Q: What surface does this antibody Fv cover on its target, a GNAT family acetyltransferase from Georgenia?

Target: MAVQARGPGDVIDMLLVSRHASTVSVREVAWDDPAAAGLRAAMSEELDPRLAAHETRLAPVLAAPADEVALTLLMEDDGEAVACGSLRRLPDVVDVDGASARHEVKKLYVAPGHRRRGLASLLLAELRGAAAQAGDGALVLHTATPMPEAVVFYQERGWREIPPFGRYADVADVSICFGAPTAGRLAD

Starting Fv: VH: QVQLVQSGAEVKKPGASVKVSCKASGYTFTSFYMHWVRQAPGQGLEWVGWIYPGADFTFYAQKFRGRVTMTRDTSISTAYMELSRLRSDDTAVYYCARVADPKSWDVIAYWGRGTLVTVSS VL: QAVLTQPPSVSGAPGQRVTISCTGSSSNIGADIDFHWYQQLPGTAPKLLIYGNNQRPSGVPDRFSGSKSGTSASLAITGLQAEDEADYYCQSIDGSDLDPVFGGGTQLTVL

Computed backbone of the complex, before any changes:
């Protein structure tokens, strides 16, 4: 079932037909929104231990300063914050097969109890749409080598590996970057 | 010169545990996934699990969850696989194997010579 | 039901071409997920033969080649030689649980 939720500063409820009659909403929030910040803190607690041997090199390049964030989406299920994701503005355009990317996905996270419900795919589609609305022909992202579930997730959804871009070039040996067009349907 | 040197053959009784070691050299131990794969006599290859030695980050095949533990000691570049509550159908050669490069978590390029574990009463 | 299915055996004469198939279950193998191939000579550990569907590691002769179609893969061996007599395994990823999975293996006999 297709669900739409978009608009700067507006809440557009995304309705998923559910056997439990629950509603999942997606809305734009400030980067420092307490619920979104809480999800990012949970993400760090869960995933930062995987990076232990590489922490000194990766921490500076994984940072997303608030003034570089163009958009933050928060997903709620019956008032519970269940997922978040952001777009960060890139300092330089990244080419993806002739299409220009001016944003990257940052801090895409689904709380552990809410996984395998398609929420990450839904958020990713909304972020791709937002990048398209900003005029981008492509959207890019970074993950680290000890994140095999992310690698498989993007591969199965038609994202293509691209060369490490921007500051990720300095940590290329532990980085995996992907790109996708903002137009057209990706697999899933 | 990537080398993976495994511990010697083991003979165990049903119900016991075995711990196989795999000492790595010739590369940065903490940056490459290491898989454990077994092969029963006359049978095909069966994936047991992997460890990412840069962290205590492991993933086990469903069949072995609850019975297998994969660990490492980064100070001596050594990975371990421990299998408990052994049964006769655990008789197999157990291989440790390193991935091709840090980005290739699923491309299993460098194999140890294997450790035969025999479980018999 | 097997996630990856290989024929149990194939055979060919020296100098000929043989192919070994690896049929993936479409419910478990995603269309964009890679296949890898391993050669296992008698009494030895497996050796990576093909990765990323069609890439040869250094030292693997170009008479070995791989290909993929949808959720299935094929290994081709041309100019068959006696030393090619071995077991061959395909490997991919089960998309439902991220498990690496091996096919059951194919015994190649050189006649």
């Amino acid at each position: 079932m297709a669900v739409q939720a978009r608009g700067p500063g507006d809440v557009i409820d995304m309705l998923l037909v559910s056997r439990h009659a629950s509603t999942v909403s997606v809305r734009e929030v400030a980067w420092d929104d307490p619920a979104a910040a809480g999800l990012r803190a949970a993400m760090s607690e869960e995933l930062d231990p995987r990076l232990a041997a590489h922490e000194t090199r990766l921490a500076p390049v994984l940072a997303a300063p608030a003034d570089e964030v163009a958009l933050t989406l928060l997903m709620e299920d019956d008032g519970e914050a269940v997922a978040c994701g952001s777009l960060r503005r890139l300092p330089d355009v990244v080419d993806v097969d002739g299409a220009s990317a001016r944003h990257e996905v940052k801090k895409l996270y689904v709380a552990p109890g809410h996984r395998r419900r398609g929420l990450a795919s839904l958020l990713l589609a909304e972020l791709r749409g937002a990048a398209a609305q900003a005029g981008d022909g492509a959207l890019v992202l970074h993950t680290a080598t000890p994140m095999p579930e992310a690698v498989v997730f993007y591969q199965e959804r038609g994202w293509r590996e691209i060369p490490p871009f921007g500051r990720y070039a300095d940590v290329a040996d532990v980085s995996i970057c992907f790109g996708a067009p903002t137009a057209g349907r990706l697999a899933d | 010169q990537v080398q993976l040197v495994q511990s010697g053959a083991e003979v165990k009784k049903p119900g016991a545990s075995v711990k196989v070691s795999c000492k790595a050299s010739g590369y940065t131990f903490t940056s490459f996934y290491m898989h454990w794969v077994r092969q029963a006599p006359g049978q095909g290859l069966e994936w047991v699990g992997w460890i990412y030695p840069g962290a205590d980050f492991t993933f086990y095949a469903q069949k072995f969850r609850g019975r297998v533990t994969m660990t490492r000691d980064t100070s001596i570049s050594t990975a371990y696989m421990e299998l408990s509550r052994l049964r006769s159908d655990d008789t197999a050669v157990y291989y440790c194997a390193r991935v091709a490069d840090p980005k290739s978590w699923d491309v299993i390029a460098y194999w140890g010579r294997g450790t035969l574990v025999t479980v018999s009463s | 039901q097997a996630v990856l299915t290989q024929p149990p055996s194939v055979s060919g004469a020296p100098g000929q071409r043989v192919t070994i198939s690896c049929t993936g279950s479409s419910s478990n193998i995603g269309a964009d997920i890679d296949f890898h191939w391993y050669q296992q000579l008698p009494g030895t550990a497996p050796k990576l033969l093909i990765y990323g569907n069609n890439q040869r590691p250094s030292g693997v002769p170009d008479r070995f080649s791989g290909s993929k179609s949808g959720t299935s893969a094929s290994l081709a061996i041309t100019g068959l030689q006696a030393e090619d007599e071995a077991d061959y395994y395909c490997q991919s990823i089960d998309g439902s649980d991220l498990d690496p999975v091996f096919g059951g293996g194919t015994q190649l006999t050189v006649l």

A: It covers a helix from Pro148 to Glu156, the preceding loop with Thr145 and Pro146, a patch from Arg50 to His54, and a stretch around Ile176. Binder residues carry a VH or VL label, unlabelled residues are the target's, and numbering is sequential along each chain, not by an antibody scheme. All structures and binding outcomes here are computed, and none is measured.

Q: What happens in the first step, VH Phe57Asn?

A: VH Phe57, in CDR-H2, rests against Arg50, Pro146 and Pro148. The mutation is predicted to impair binding severely, so the start remains the incumbent, the best design so far. No reliable pose emerges, but a small polar amide probably cannot replace an aromatic face against two prolines.

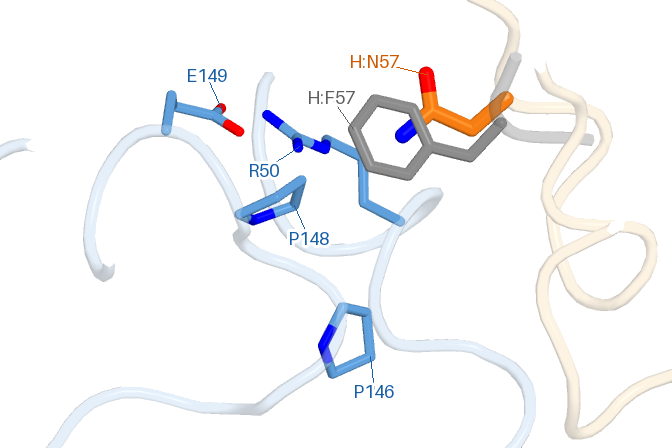
VH Phe57Asn beside Arg50, Pro146, Pro148 and Glu149, with the old side chain gray, the new one orange and target residues blue. Dashes in these pictures mark polar contacts in a single prediction; the text goes by what most predictions agree on, which may be fewer bonds.

Q: What about VH Tyr33Leu/Ala55Ile/Lys103Trp with VL Gly95Arg?

A: VH Tyr33 hydrogen-bonds to the Thr145 backbone and lies against Thr145 and Pro146. VH Ala55 meets Arg50, VH Lys103 meets Ile176, and VL Gly95 has no stable partner. The set gives a large predicted loss and is dropped. Its binding geometry is uncertain. Leucine cannot make the tyrosine's hydrogen bond, though any of the mutations could be responsible.

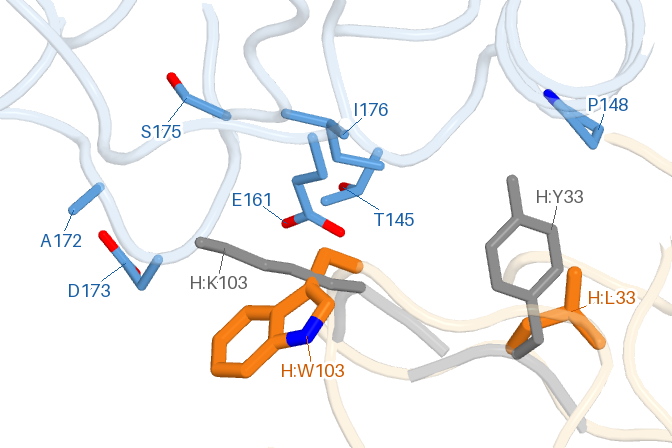
VH Lys103Trp/Tyr33Leu laid onto the earlier pose, near Thr145, Glu161 and Ile176.

Q: And VH Ser31Thr?

A: VH Ser31, in CDR-H1, only grazes His54. The mutation is computed to be strongly favorable, and this variant becomes the incumbent. Threonine packs against Val174, suggesting that its extra methyl group reaches a nonpolar spot that serine misses.

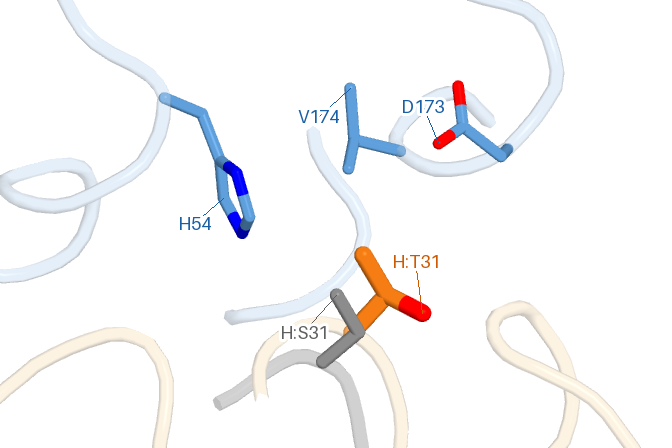
VH Ser31Thr with His54, Asp173 and Val174.

Q: How does VL Asp34Tyr fare?

A: VL Asp34, in CDR-L1, makes no lasting contact with the target. Tyrosine is predicted to improve binding and is carried forward. It lies against Gln155, while VL Ile93 gains contact with Val152. The larger side chain probably bridges a gap to the helix, and shedding a negative charge near Glu156 may also help.

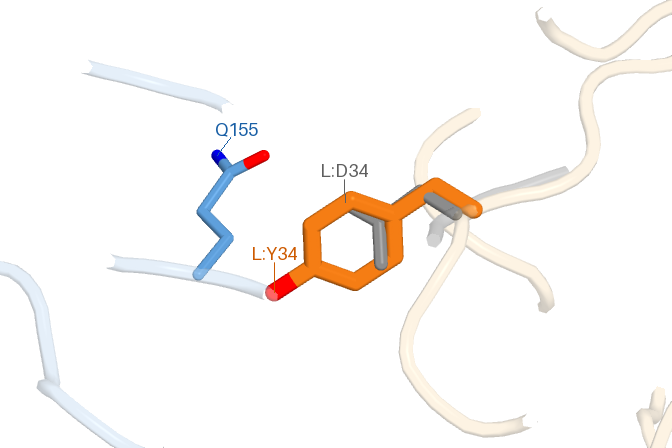
VL Asp34Tyr beside Gln155.

Q: What does VH Gly54Arg do?

A: VH Gly54, in CDR-H2, forms a backbone-to-backbone hydrogen bond with Ala53. Arginine brings a large predicted loss, so glycine stays. The variant cannot be placed with confidence. Such a close approach between backbones likely leaves little room for a long side chain.

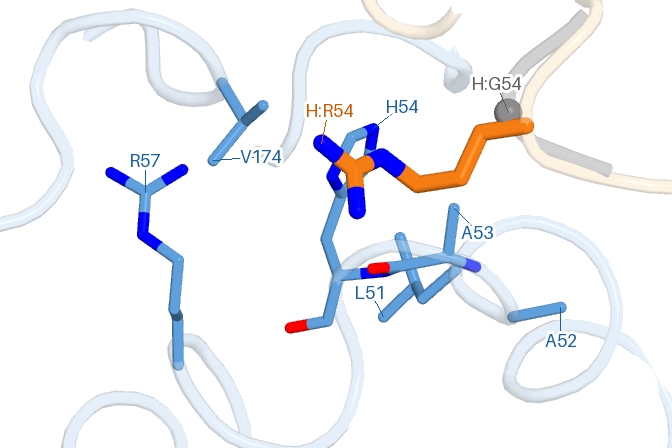
VH Gly54Arg laid onto the earlier pose, near Ala52, Ala53, His54 and Arg57.

Q: And VH Phe57Trp?

A: In the incumbent, VH Phe57 touches Arg50 and Pro146. The mutation is computed to be strongly unfavorable and is not kept. Tryptophan reaches both of those and Pro148, but VH Tyr33 loses its packing on Thr145, and VH Trp50 loses Pro148. The bigger ring seems to displace its neighbors. Together with the asparagine result, this suggests a site sized for phenylalanine.

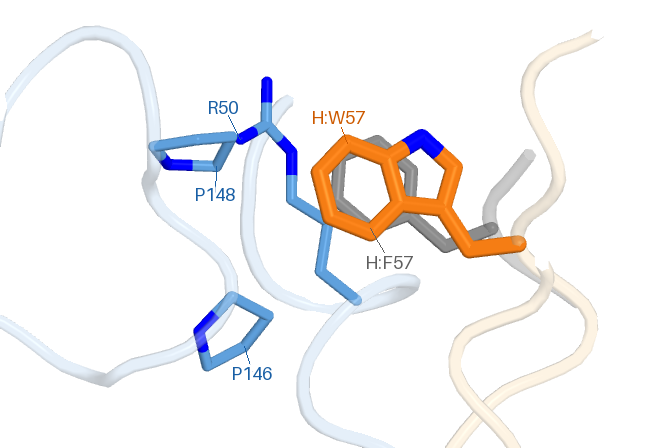
VH Phe57Trp with Arg50, Pro146 and Pro148.

Q: What comes of VH Thr31Asp/Tyr52Asn/Ala55Val with VL Tyr34Asp?

A: VH Thr31 here lightly brushes His54, Asp173 and Val174. VH Tyr52 hydrogen-bonds to His54 and packs against it and Pro146, while VH Ala55 meets Arg50 and VL Tyr34 meets Gln155. The combination is predicted to impair binding greatly, and the incumbent stands. There is no dependable pose to interpret. Removing two contacting rings and placing a carboxylate near Asp173 are plausible costs, but this step does not separate them.

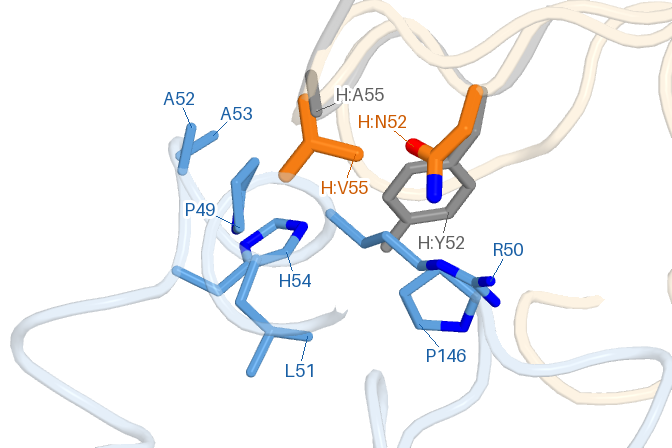
VH Tyr52Asn/Ala55Val laid onto the earlier pose, near Arg50, His54 and Pro146.

Q: What about VL Gly95His?

A: VL Gly95, in CDR-L3, just skims Glu156. Predicted binding is essentially unchanged, so glycine is retained. Histidine gains a hydrogen bond to Glu156, but VL Ile93 loses contact with Val152, and the two effects may cancel.

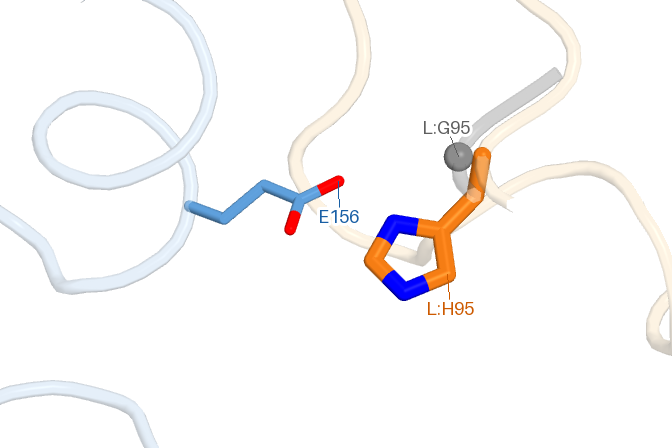
VL Gly95His beside Glu156.

Q: And VH Tyr33Val/Tyr52Leu/Phe57Ser with VL Gly95Lys?

A: The three VH rings all touch Pro146, and respectively engage Thr145, His54 and Arg50. VL Gly95 is marginally in contact with Glu156. The result is a large predicted loss, and nothing is kept. No convincing pose is found, plausibly because the aromatic cluster and its two side-chain hydrogen bonds disappear together.

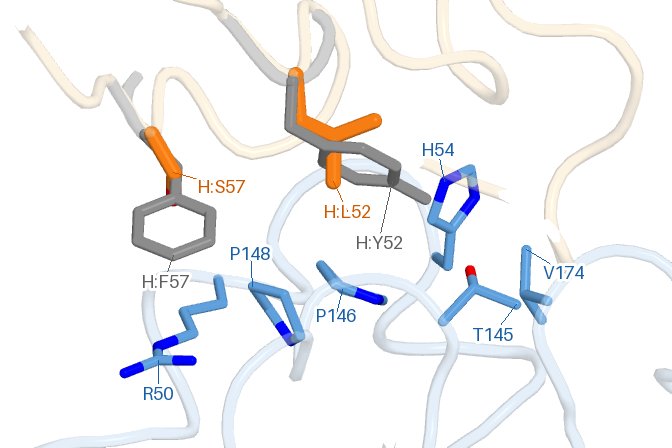
VH Tyr52Leu/Phe57Ser laid onto the earlier pose, near Arg50, His54, Pro146 and Pro148.

Q: How does VL Asp32Gly turn out?

A: VL Asp32, in CDR-L1, sits against Glu156. The mutation is computed to be favorable and joins the incumbent. Glycine makes only glancing contact with Gln155 and Glu156, so the benefit probably comes from relieving repulsion between two carboxylates.

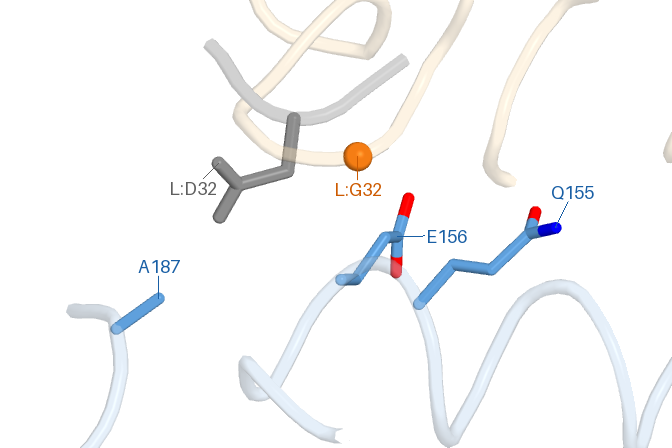
VL Asp32Gly with Gln155, Glu156 and Ala187.

Q: What happens with VH Thr30Ser and VL Asn28Tyr/Ile33Val/Tyr34Asn?

A: VH Thr30 rests on Ala53, and its backbone hydrogen-bonds to His54. VL Asn28 grazes Glu156, VL Ile33 packs against it, and VL Tyr34 covers Gln155. These mutations are predicted to impair binding sharply and are discarded. VL Val33 still reaches Glu156, but VH Ser30 only brushes His54, VL Asn34 only brushes Gln155, and VL Tyr28 finds no steady partner. VH Thr31, VH Phe57 and VH Pro102 also lose packing on Val174, Pro148 and Asp173, respectively. Shortening several side chains at once may loosen the whole interface.

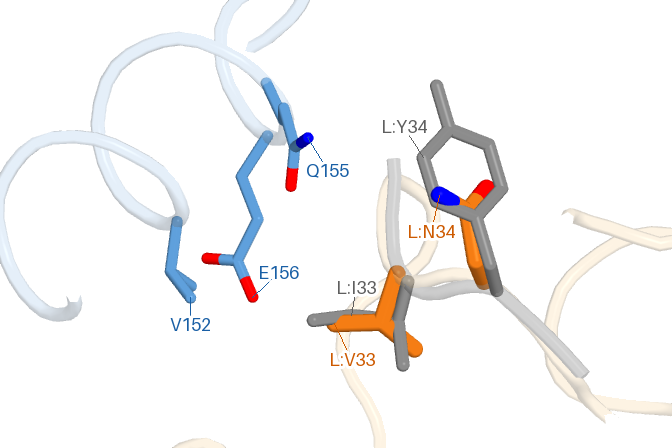
VL Ile33Val/Tyr34Asn with Val152, Gln155 and Glu156.

Q: And VH Phe32Tyr?

A: VH Phe32, in CDR-H1, has no consistent target contact. The mutation is computed to be neutral, leaving the incumbent in place. Tyrosine does not engage the target either, so its hydroxyl apparently has little to offer.

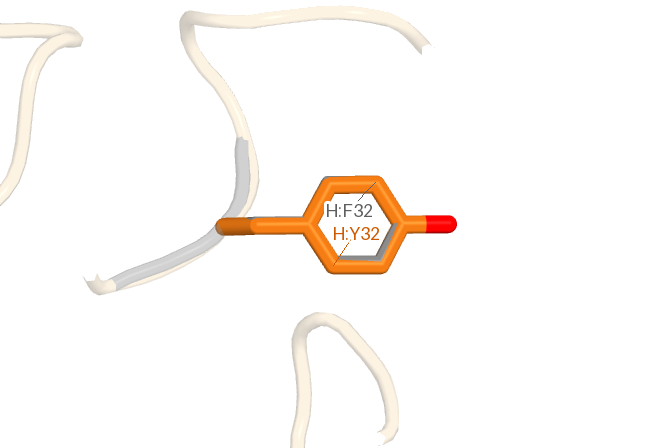
VH Phe32Tyr, with the old binder laid onto the new pose and no target residue close enough to draw.

Q: What about VH Thr58Pro with VL Ile33Ser/Tyr34Lys/Leu98Val?

A: VH Thr58 has no regular partner on the target. VL Ile33 touches Glu156, VL Tyr34 touches Gln155, and VL Leu98 spans Pro148, Glu149 and Val152. The set is computed to be strongly unfavorable and is left behind. VL Ser33 scarcely reaches Glu156, VL Lys34 disengages, VL Val98 keeps only Glu149 and Val152, and VH Pro58 adds no contact. VH Thr30 and VH Thr31 also lose their holds.

VH Lys103 does gain hydrogen bonds to the Ala172 and Ser175 backbones, and VL Asp97 forms a salt bridge with Arg116. These polar additions apparently cannot make up for the lost packing.

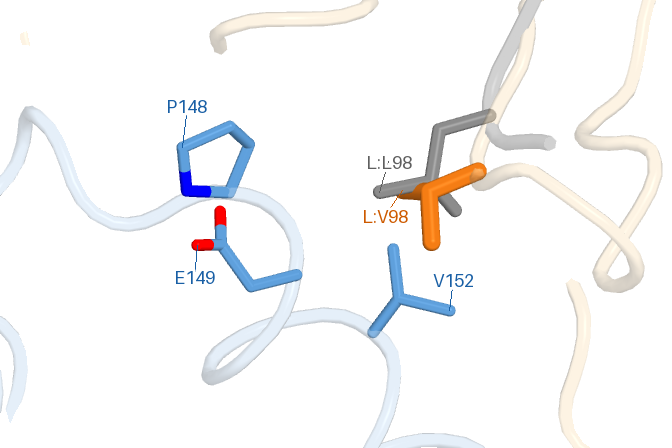
VL Leu98Val with Pro148, Glu149 and Val152.

Q: And VH Thr31Leu/Phe32Tyr/Ala100Leu with VL Ala31Pro?

A: VH Thr31 lies against Val174, VH Phe32 and VH Ala100 lack steady target contacts, and VL Ala31 skims Gln155, Glu156 and Ala187. This step gives a predicted gain, and all four mutations are kept. VH Leu31 packs against His54 and Asp173, VH Tyr32 and VH Leu100 remain unengaged, and VL Pro31 brushes Glu156 and Asp188.

The backbones of VL Gly32 and VL Ile33 now hydrogen-bond to Glu156, although VH Tyr33 loses Pro146 and VH Pro102 loses Asp173. Proline may shape CDR-L1 for those bonds, and VH Leu31 may fill its site better, but no single mutation can be credited.

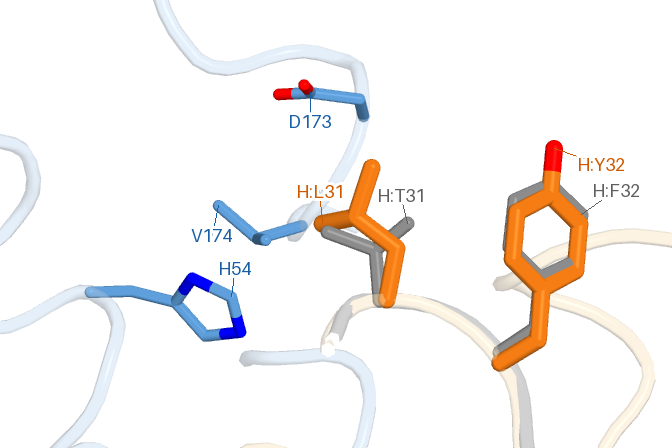
VH Thr31Leu/Phe32Tyr with His54, Asp173 and Val174.

Q: Which design ranks highest overall?

A: That one, which differs from the start by VH Ser31Leu/Phe32Tyr/Ala100Leu and VL Ala31Pro/Asp32Gly/Asp34Tyr. It shows a large predicted gain over the start, and its interface is modelled with confidence.

Final Fv: VH: QVQLVQSGAEVKKPGASVKVSCKASGYTFTLYYMHWVRQAPGQGLEWVGWIYPGADFTFYAQKFRGRVTMTRDTSISTAYMELSRLRSDDTAVYYCARVLDPKSWDVIAYWGRGTLVTVSS VL: QAVLTQPPSVSGAPGQRVTISCTGSSSNIGPGIYFHWYQQLPGTAPKLLIYGNNQRPSGVPDRFSGSKSGTSASLAITGLQAEDEADYYCQSIDGSDLDPVFGGGTQLTVL

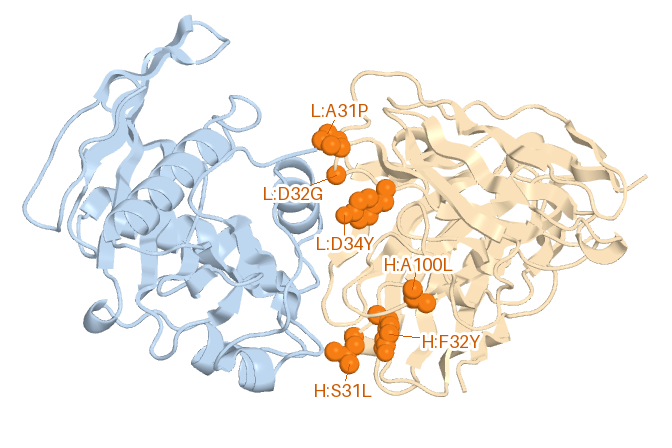
The whole final complex, with the target pale blue, the binder pale orange and side chains that differ from the start as orange spheres.

Q: So what does this target want from a binder?

A: The predictions favor an aromatic core: VH Tyr33 and VH Tyr52 hydrogen-bonding to Thr145 and His54, VH Trp50 and VH Trp105 on Pro148, and VH Phe57 against Arg50 and the prolines. Around it, they favor glycine at VH 54 for the backbone approach to Ala53, and threonine over serine at VH 31, where leucine also fits in combination. The best design retains VH Thr30 on Ala53, VH Ala55 on Arg50, and VH Lys103, which touches Ile176 and pairs with Glu161.

Along the helix, they favor tyrosine at VL 34 against Gln155, probably full-sized aliphatic side chains at VL 33 and VL 98, and glycine at VL 32, leaving backbone groups to meet Glu156. They argue against an acid beside Glu156, bulk at VH 54, a larger ring or small polar residue at VH 57, and trading established packing for extra polar bonds.